User: The target is the nitrogenase-stabilizing/protective protein NifW: MSFTNIQSKLAEFTAIEQVFEYFEVEFDSKFVEEYRLPLLKRFNGYLIMQKPEDWFAARRVLRNAYCKVQRGRLDPHTRSACRGCTSCIRR

The starting minibinder is: SEEEKEVEMLIKFLRKHPKVFGEERVDKVLEKIEKEGLSAEEKFDALLDVVGIPPSFAELMAALAEDQ

Predicted complex (target, then binder):
Amino acid sequence: MSFTNIQSKLAEFTAIEQVFEYFEVEFDSKFVEEYRLPLLKRFNGYLIMQKPEDWFAARRVLRNAYCKVQRGRLDPHTRSACRGCTSCIRR
Amino acid sequence: SEEEKEVEMLIKFLRKHPKVFGEERVDKVLEKIEKEGLSAEEKFDALLDVVGIPPSFAELMAALAEDQ
């Protein structure tokens, strides 16, 4: 499934929880509620920068955004394990 | 560098779709980035603050489709 088809599906969503469910990415509901805006900022930015080409690539974008926000909340210097970042500290 | 490439991609997207994010907000962040000698990381954070203000997903997806 190309990203163009996924764009049509994402356009239907009004809450980021629907995005997590669509891509089958596990999330903590309380964390998403508390950090909704940072998650949207990061996900939107990653979509613009990475322009994923299919469902799997877009799922990876979402997971990377979620991981980054989790790590940024805790300690920016401890997030070396973030997959998909060029720098595990920042990206 | 990859950080500079990411910043440039966000800048280009904002310049192409200013109404999606708010023309005044786009103008202000681009002016800040140009004038203030920010690091690539600081530029990236400032740009994310703008791209995260809600266009609906519909508006964002439409803008992304135009870029393809």

All structures and binding outcomes here are computed, not measured.

Evaluate F44W, L48W and L64Y: better binder, worse, or equivalent? In binder helix 3, Phe44 touches target Met49 and Leu48 target Arg42; in helix 4, Leu64 meets target Leu47 and Ile48.

Advisor: A far worse binder, as predicted. No reliable bound arrangement emerges, so contacts cannot explain it, though three larger side chains may crowd the interface. The starting sequence remains the working design until a variant improves on it.

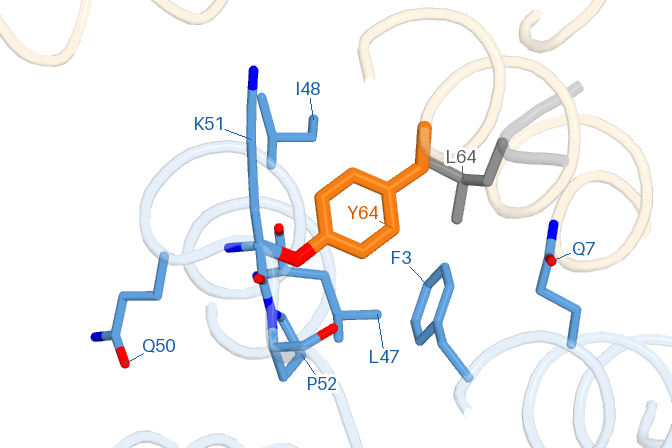
L64Y near target Phe3, Leu47 and Ile48, with the old side chain gray, the new one orange and target residues blue. Each close-up shows one of several predicted models, with close polar atoms joined by dashes; the description keeps to bonds found in a majority of the models.

User: True or false: G52Q with A65N would boost affinity. Binder Gly52 grazes target Lys41 and Asn44, and binder Ala65 grazes target Gln7.

Advisor: False; predicted affinity goes down. The new Gln52 rests against target Lys41, while Asn65 only brushes target Gln7. Contacts gained elsewhere leave the decline unexplained; glycine may suit the end of helix 3.

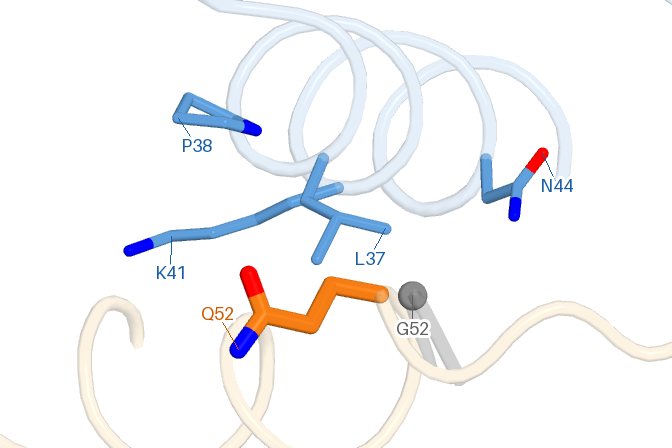
G52Q beside target Lys41 and Asn44.

User: With I53Q and F57W, would the binder lose grip? Its loop residue Ile53 has no lasting contact, while Phe57, in helix 4, meets target Phe13, Val19, Leu40 and Phe43.

Advisor: No, its modelled grip tightens, and both substitutions enter the working design. Trp57 keeps those partners, adds target Thr14, Ala15 and Ile16, and hydrogen-bonds to target Asn44. Binder Gln53 reaches target Leu37 and Lys41. The indole plausibly fills this hydrophobic pocket better while offering a polar NH, but either substitution could contribute.

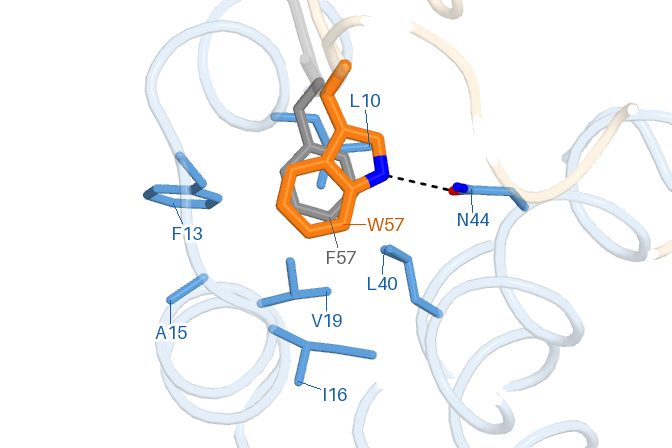
F57W among target Phe13, Val19, Leu40 and Asn44.

User: True or false: W57F with L60Q strengthens binding. Binder Trp57 occupies that pocket, and Leu60, a helical turn away, touches target Asn44 and Ile48.

Advisor: False; predicted binding gets much weaker, with no dependable placement on the target. A smaller ring and a polar replacement for leucine probably undermine hydrophobic packing.

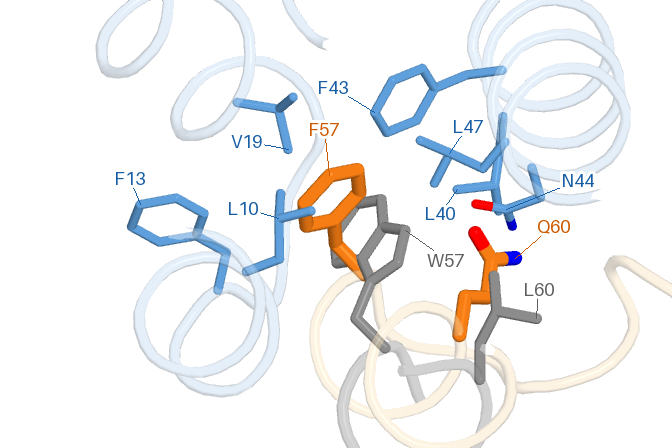
W57F and L60Q overlaid on the earlier design's pose, near target Phe43, Asn44 and Leu47.

User: Evaluate L10F with M61R: better, worse, or equivalent? Binder Leu10, in helix 1, touches target Ile48 and Met49. Binder Met61 contacts target Gln7 and Leu10, its backbone hydrogen-bonding to that glutamine.

Advisor: Far worse, by prediction. The new Phe10 adds target Gly45. Arg61 trades target Gln7 for Ala11, and binder Trp57 loses target Phe13, Thr14 and Ala15. A charge beside the hydrophobic pocket may unsettle it.

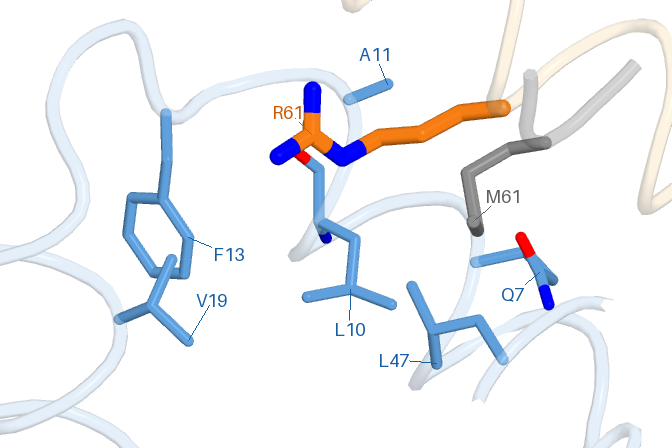
M61R near target Gln7, Leu10 and Ala11.

User: True or false: F44L with L64I would boost affinity. Binder Phe44 contacts target Met49, and binder Leu64 now touches target Ile48 and Lys51.

Advisor: True, computed affinity goes up, and both join the working design. Leu44 only skims the target, but Ile64 adds target Phe3 and Leu47. Binder Met61 and Ala65 also reach that phenylalanine. Helix 4 may sit more snugly, although neither substitution is tested alone.

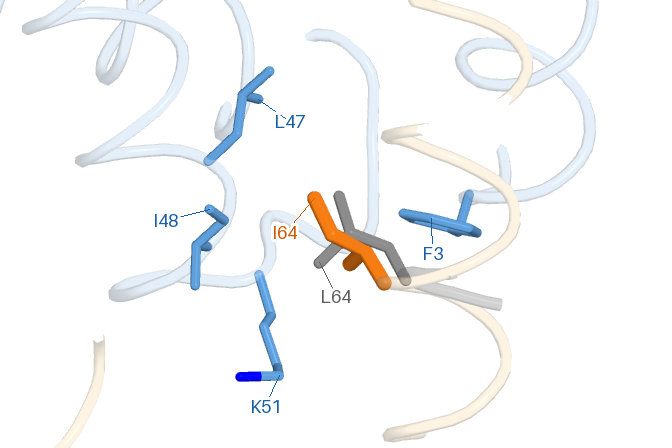
L64I among target Phe3, Leu47, Ile48 and Lys51.

User: Would D45M with D49E loosen the grip? In binder helix 3, Asp45 has no stable partner, while Asp49 forms a salt bridge with target Lys41.

Advisor: No, the predicted grip stays about the same, and neither is kept. Glu49 preserves the bridge and Met45 hardly reaches target Arg42, so the chemistry probably changes little.

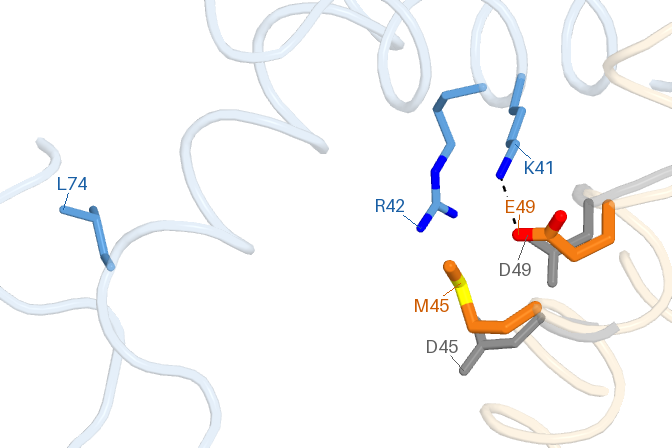
D49E and D45M near target Lys41 and Arg42.

User: True or false: W57F with I64L strengthens binding. Binder Trp57 fills the pocket, and Ile64 touches target Phe3, Leu47, Ile48 and Lys51.

Advisor: False; modelled binding gets much weaker. Phe57 reaches less of the pocket and lacks the hydrogen bond to target Asn44. Leu64 loses target Lys51, and binder Met61 and Ala65 lose target Phe3. These reversions appear to undo the earlier packing gains.

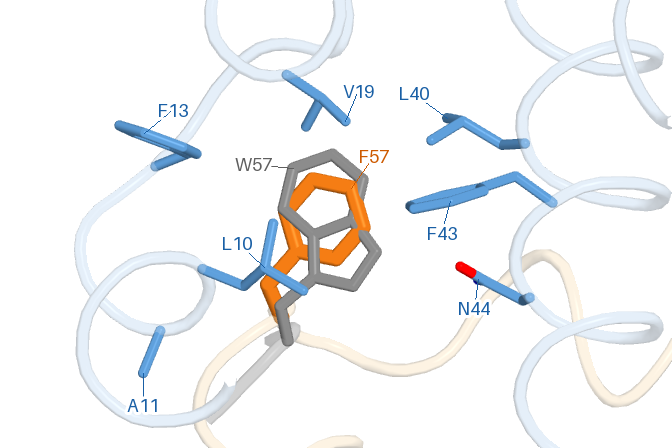
W57F among target Phe13, Val19, Phe43 and Asn44.

User: Evaluate E6F with A62L: better, worse, or equivalent? Binder Glu6, in helix 1, lies against target Met49; Ala62, in helix 4, brushes target Gln7.

Advisor: Worse, in the prediction. Phe6 adds target Gly45 and Tyr46, but Leu62 finds no lasting partner, and binder Met61 and Ile64 lose target Phe3. Extra contact on helix 1 may come at helix 4's expense.

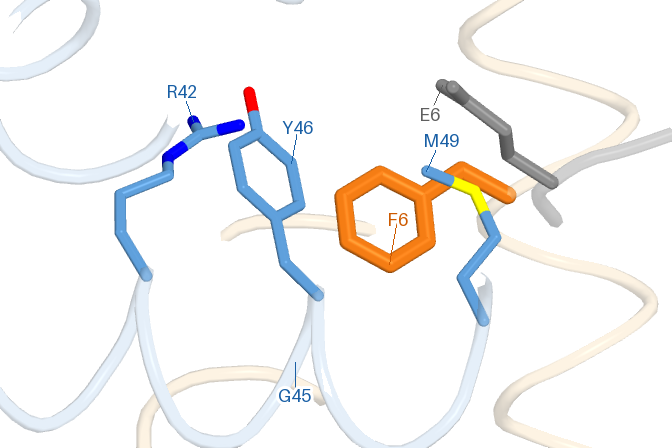
E6F near target Gly45, Tyr46 and Met49.

User: True or false: L60S with Q68H would boost affinity. Binder Leu60 touches target Asn44 and Ile48; the terminal Gln68 contacts target Lys51 and hydrogen-bonds to its backbone.

Advisor: False; expected affinity falls sharply. Ser60 hydrogen-bonds to target Asn44 but loses Ile48. His68 touches target Phe3, Lys51 and Glu53 without the backbone bond. Serine is probably too small and polar to replace leucine's packing, though both changes may matter.

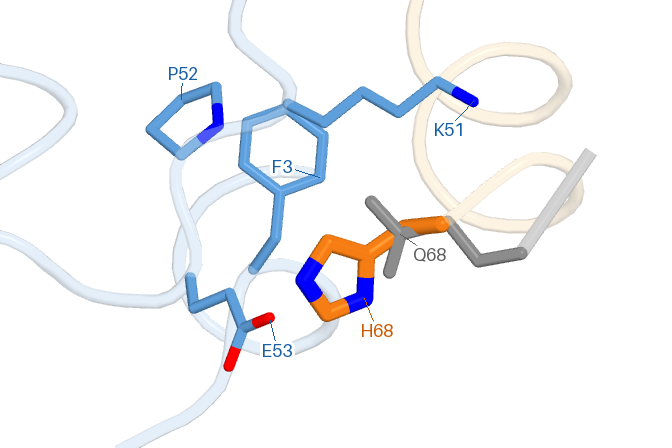
Q68H near target Phe3, Lys51 and Glu53.

User: Would a variant with W57I and I64F lose grip? These replace the binder's pocket tryptophan and the isoleucine spanning target Phe3, Leu47, Ile48 and Lys51.

Advisor: Yes, its predicted grip loosens greatly. Ile57 retains only target Leu10, Leu40 and Phe43, and Phe64 loses target Lys51. Hydrophobicity without the matching shape seems insufficient.

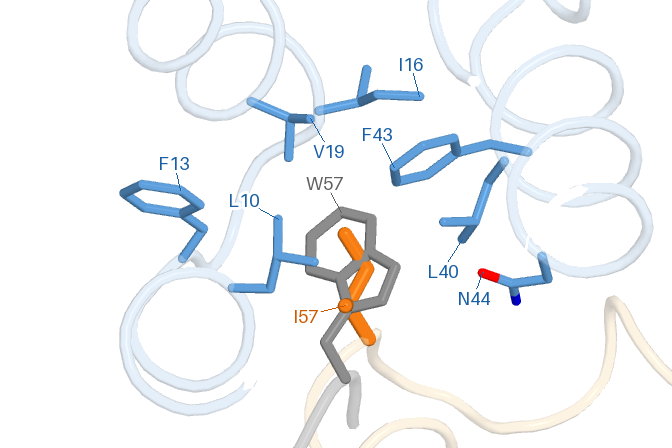
W57I among target Leu10, Leu40 and Phe43.

User: True or false: W57F with I64F, replacing those same binder residues, strengthens binding.

Advisor: False; computed binding gets much weaker. Phe57 misses target Asn44 and part of the pocket, Phe64 misses target Lys51, and binder Leu60 loses target Ile48. Phenylalanine may be too small at one position and too bulky at the other.

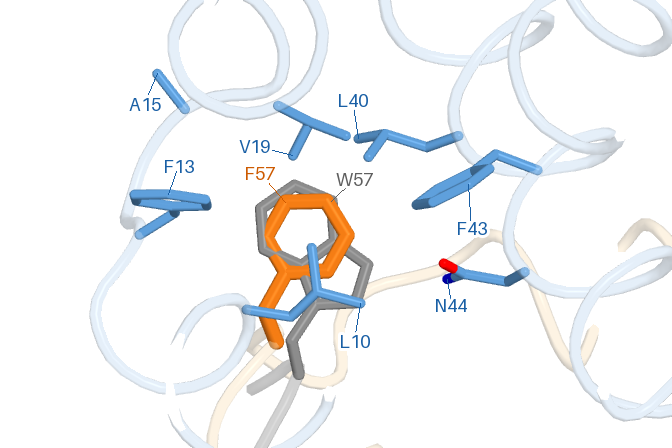
W57F near target Phe13, Leu40, Phe43 and Asn44.

User: Evaluate F13W, D49I and Q68F: better, worse, or equivalent? Binder Phe13, in helix 1, touches target Ile48, Asp49 pairs with target Lys41, and Gln68 bonds to target Lys51.

Advisor: Predicted to be worse. Trp13 keeps its partner and Phe68 spreads over target Phe3, Lys51, Pro52 and Glu53, but the salt bridge and terminal hydrogen bond vanish. Binder Trp57 also loses some pocket contacts. The added hydrophobic surface apparently cannot compensate.

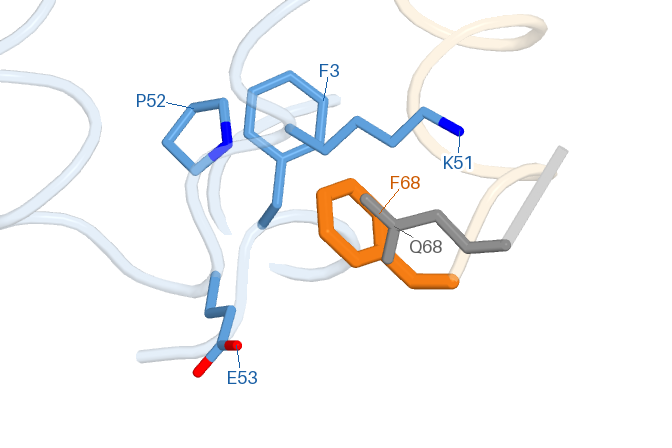
Q68F near target Phe3, Lys51, Pro52 and Glu53.

User: True or false: E6Y with M61N would boost affinity. Binder Glu6 touches target Met49, and Met61 meets target Phe3, Gln7 and Leu10.

Advisor: False; modelled affinity drops steeply. Tyr6 keeps the same partner, while Asn61 retains only target Gln7. A short, polar amide probably cannot cover the nonpolar surface that methionine reaches.

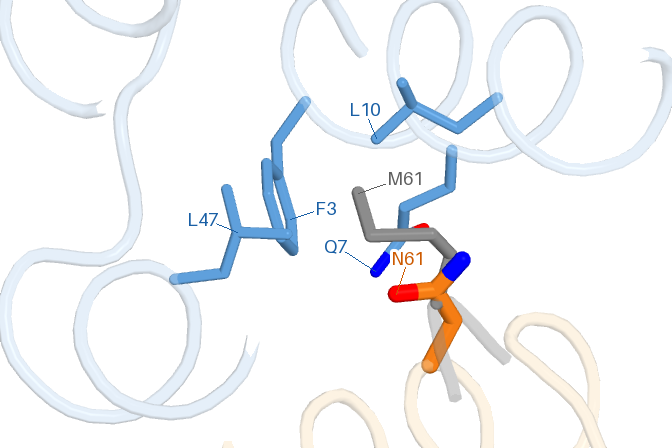
M61N near target Phe3, Gln7 and Leu10.

User: Would D45E with P55S loosen the grip? Neither binder Asp45 nor the loop's Pro55 contacts the target consistently.

Advisor: Yes, the grip is predicted to loosen. Glu45 gains a salt bridge with target Arg42 and Ser55 stays unengaged, but binder Trp57 loses target Phe13, Ala15 and Ile16. Removing proline may relax the loop that positions the tryptophan.

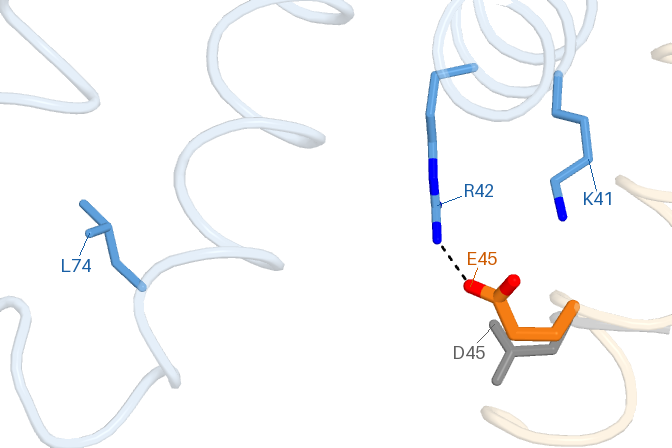
D45E near target Lys41 and Arg42.

User: True or false: E3L, K5R and K28A strengthen binding. Binder Glu3 and Lys5 lie in helix 1 and Lys28 in helix 2, all without persistent target contact.

Advisor: True, predicted binding improves, and all three enter the working design. The new residues also stay off the target, so contacts do not explain the gain. Altered helix stability or surface charge might contribute.

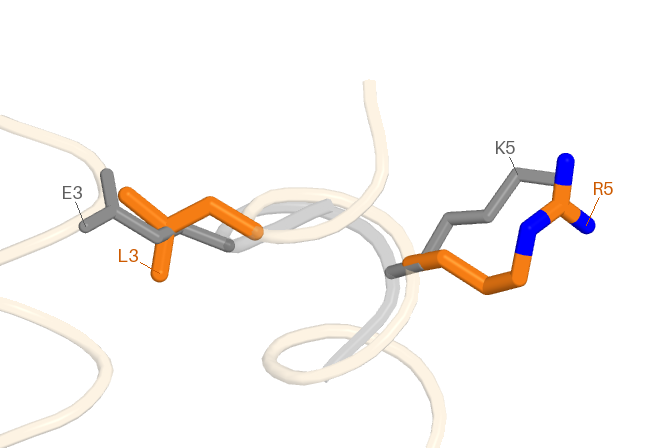
E3L and K5R, with no target residue close enough to draw.

User: Evaluate Q53D with L60H: better, worse, or equivalent? Binder Gln53 touches target Leu37 and Lys41, and Leu60 touches target Asn44 and Ile48.

Advisor: Far worse, as modelled. Asp53 loses both partners, His60 keeps only target Asn44, and binder Trp57 sheds pocket contacts. Aspartate may be too short, and histidine too polar for target Ile48.

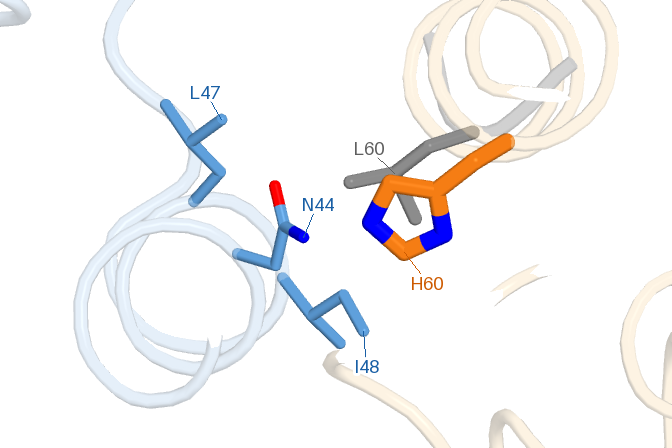
L60H near target Asn44, Leu47 and Ile48.

User: Which design is best overall, and what does this target want?

Advisor: The best carries E3L, K5R, K28A, F44L, I53Q, F57W and L64I, and is predicted to bind far better than the start: SELEREVEMLIKFLRKHPKVFGEERVDAVLEKIEKEGLSAEEKLDALLDVVGQPPSWAELMAAIAEDQ

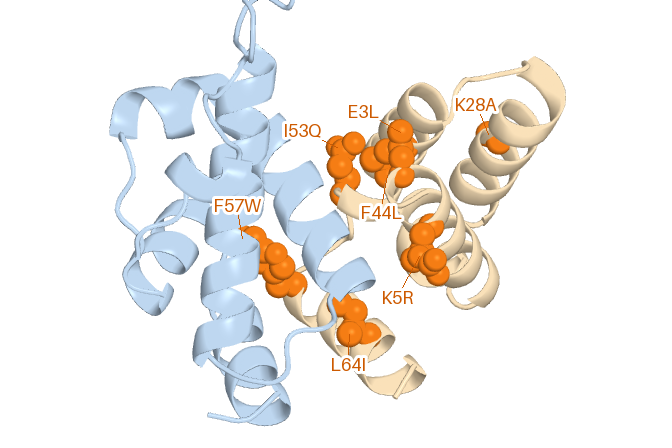
The final complex, with the target pale blue, the binder pale orange and side chains that differ from the start as orange spheres.

The predictions favor a closely fitted hydrophobic face on binder helix 4. Tryptophan at 57 fills the pocket and hydrogen-bonds to target Asn44, leucine at 60 covers target Ile48, and flexible methionine at 61 and branched isoleucine at 64 meet target Phe3.

Around that face, they favor nonpolar helix 1 residues against target Ile48 and Met49, an acidic residue at 49 for target Lys41, and keeping binder Gly52, Gln53 and Pro55.

They disfavor smaller residues at 57, polar or charged ones at 60 and 61, aromatics at 64, and peripheral contacts gained at the cost of central packing. Because every variant combines substitutions, each positional preference remains an inference.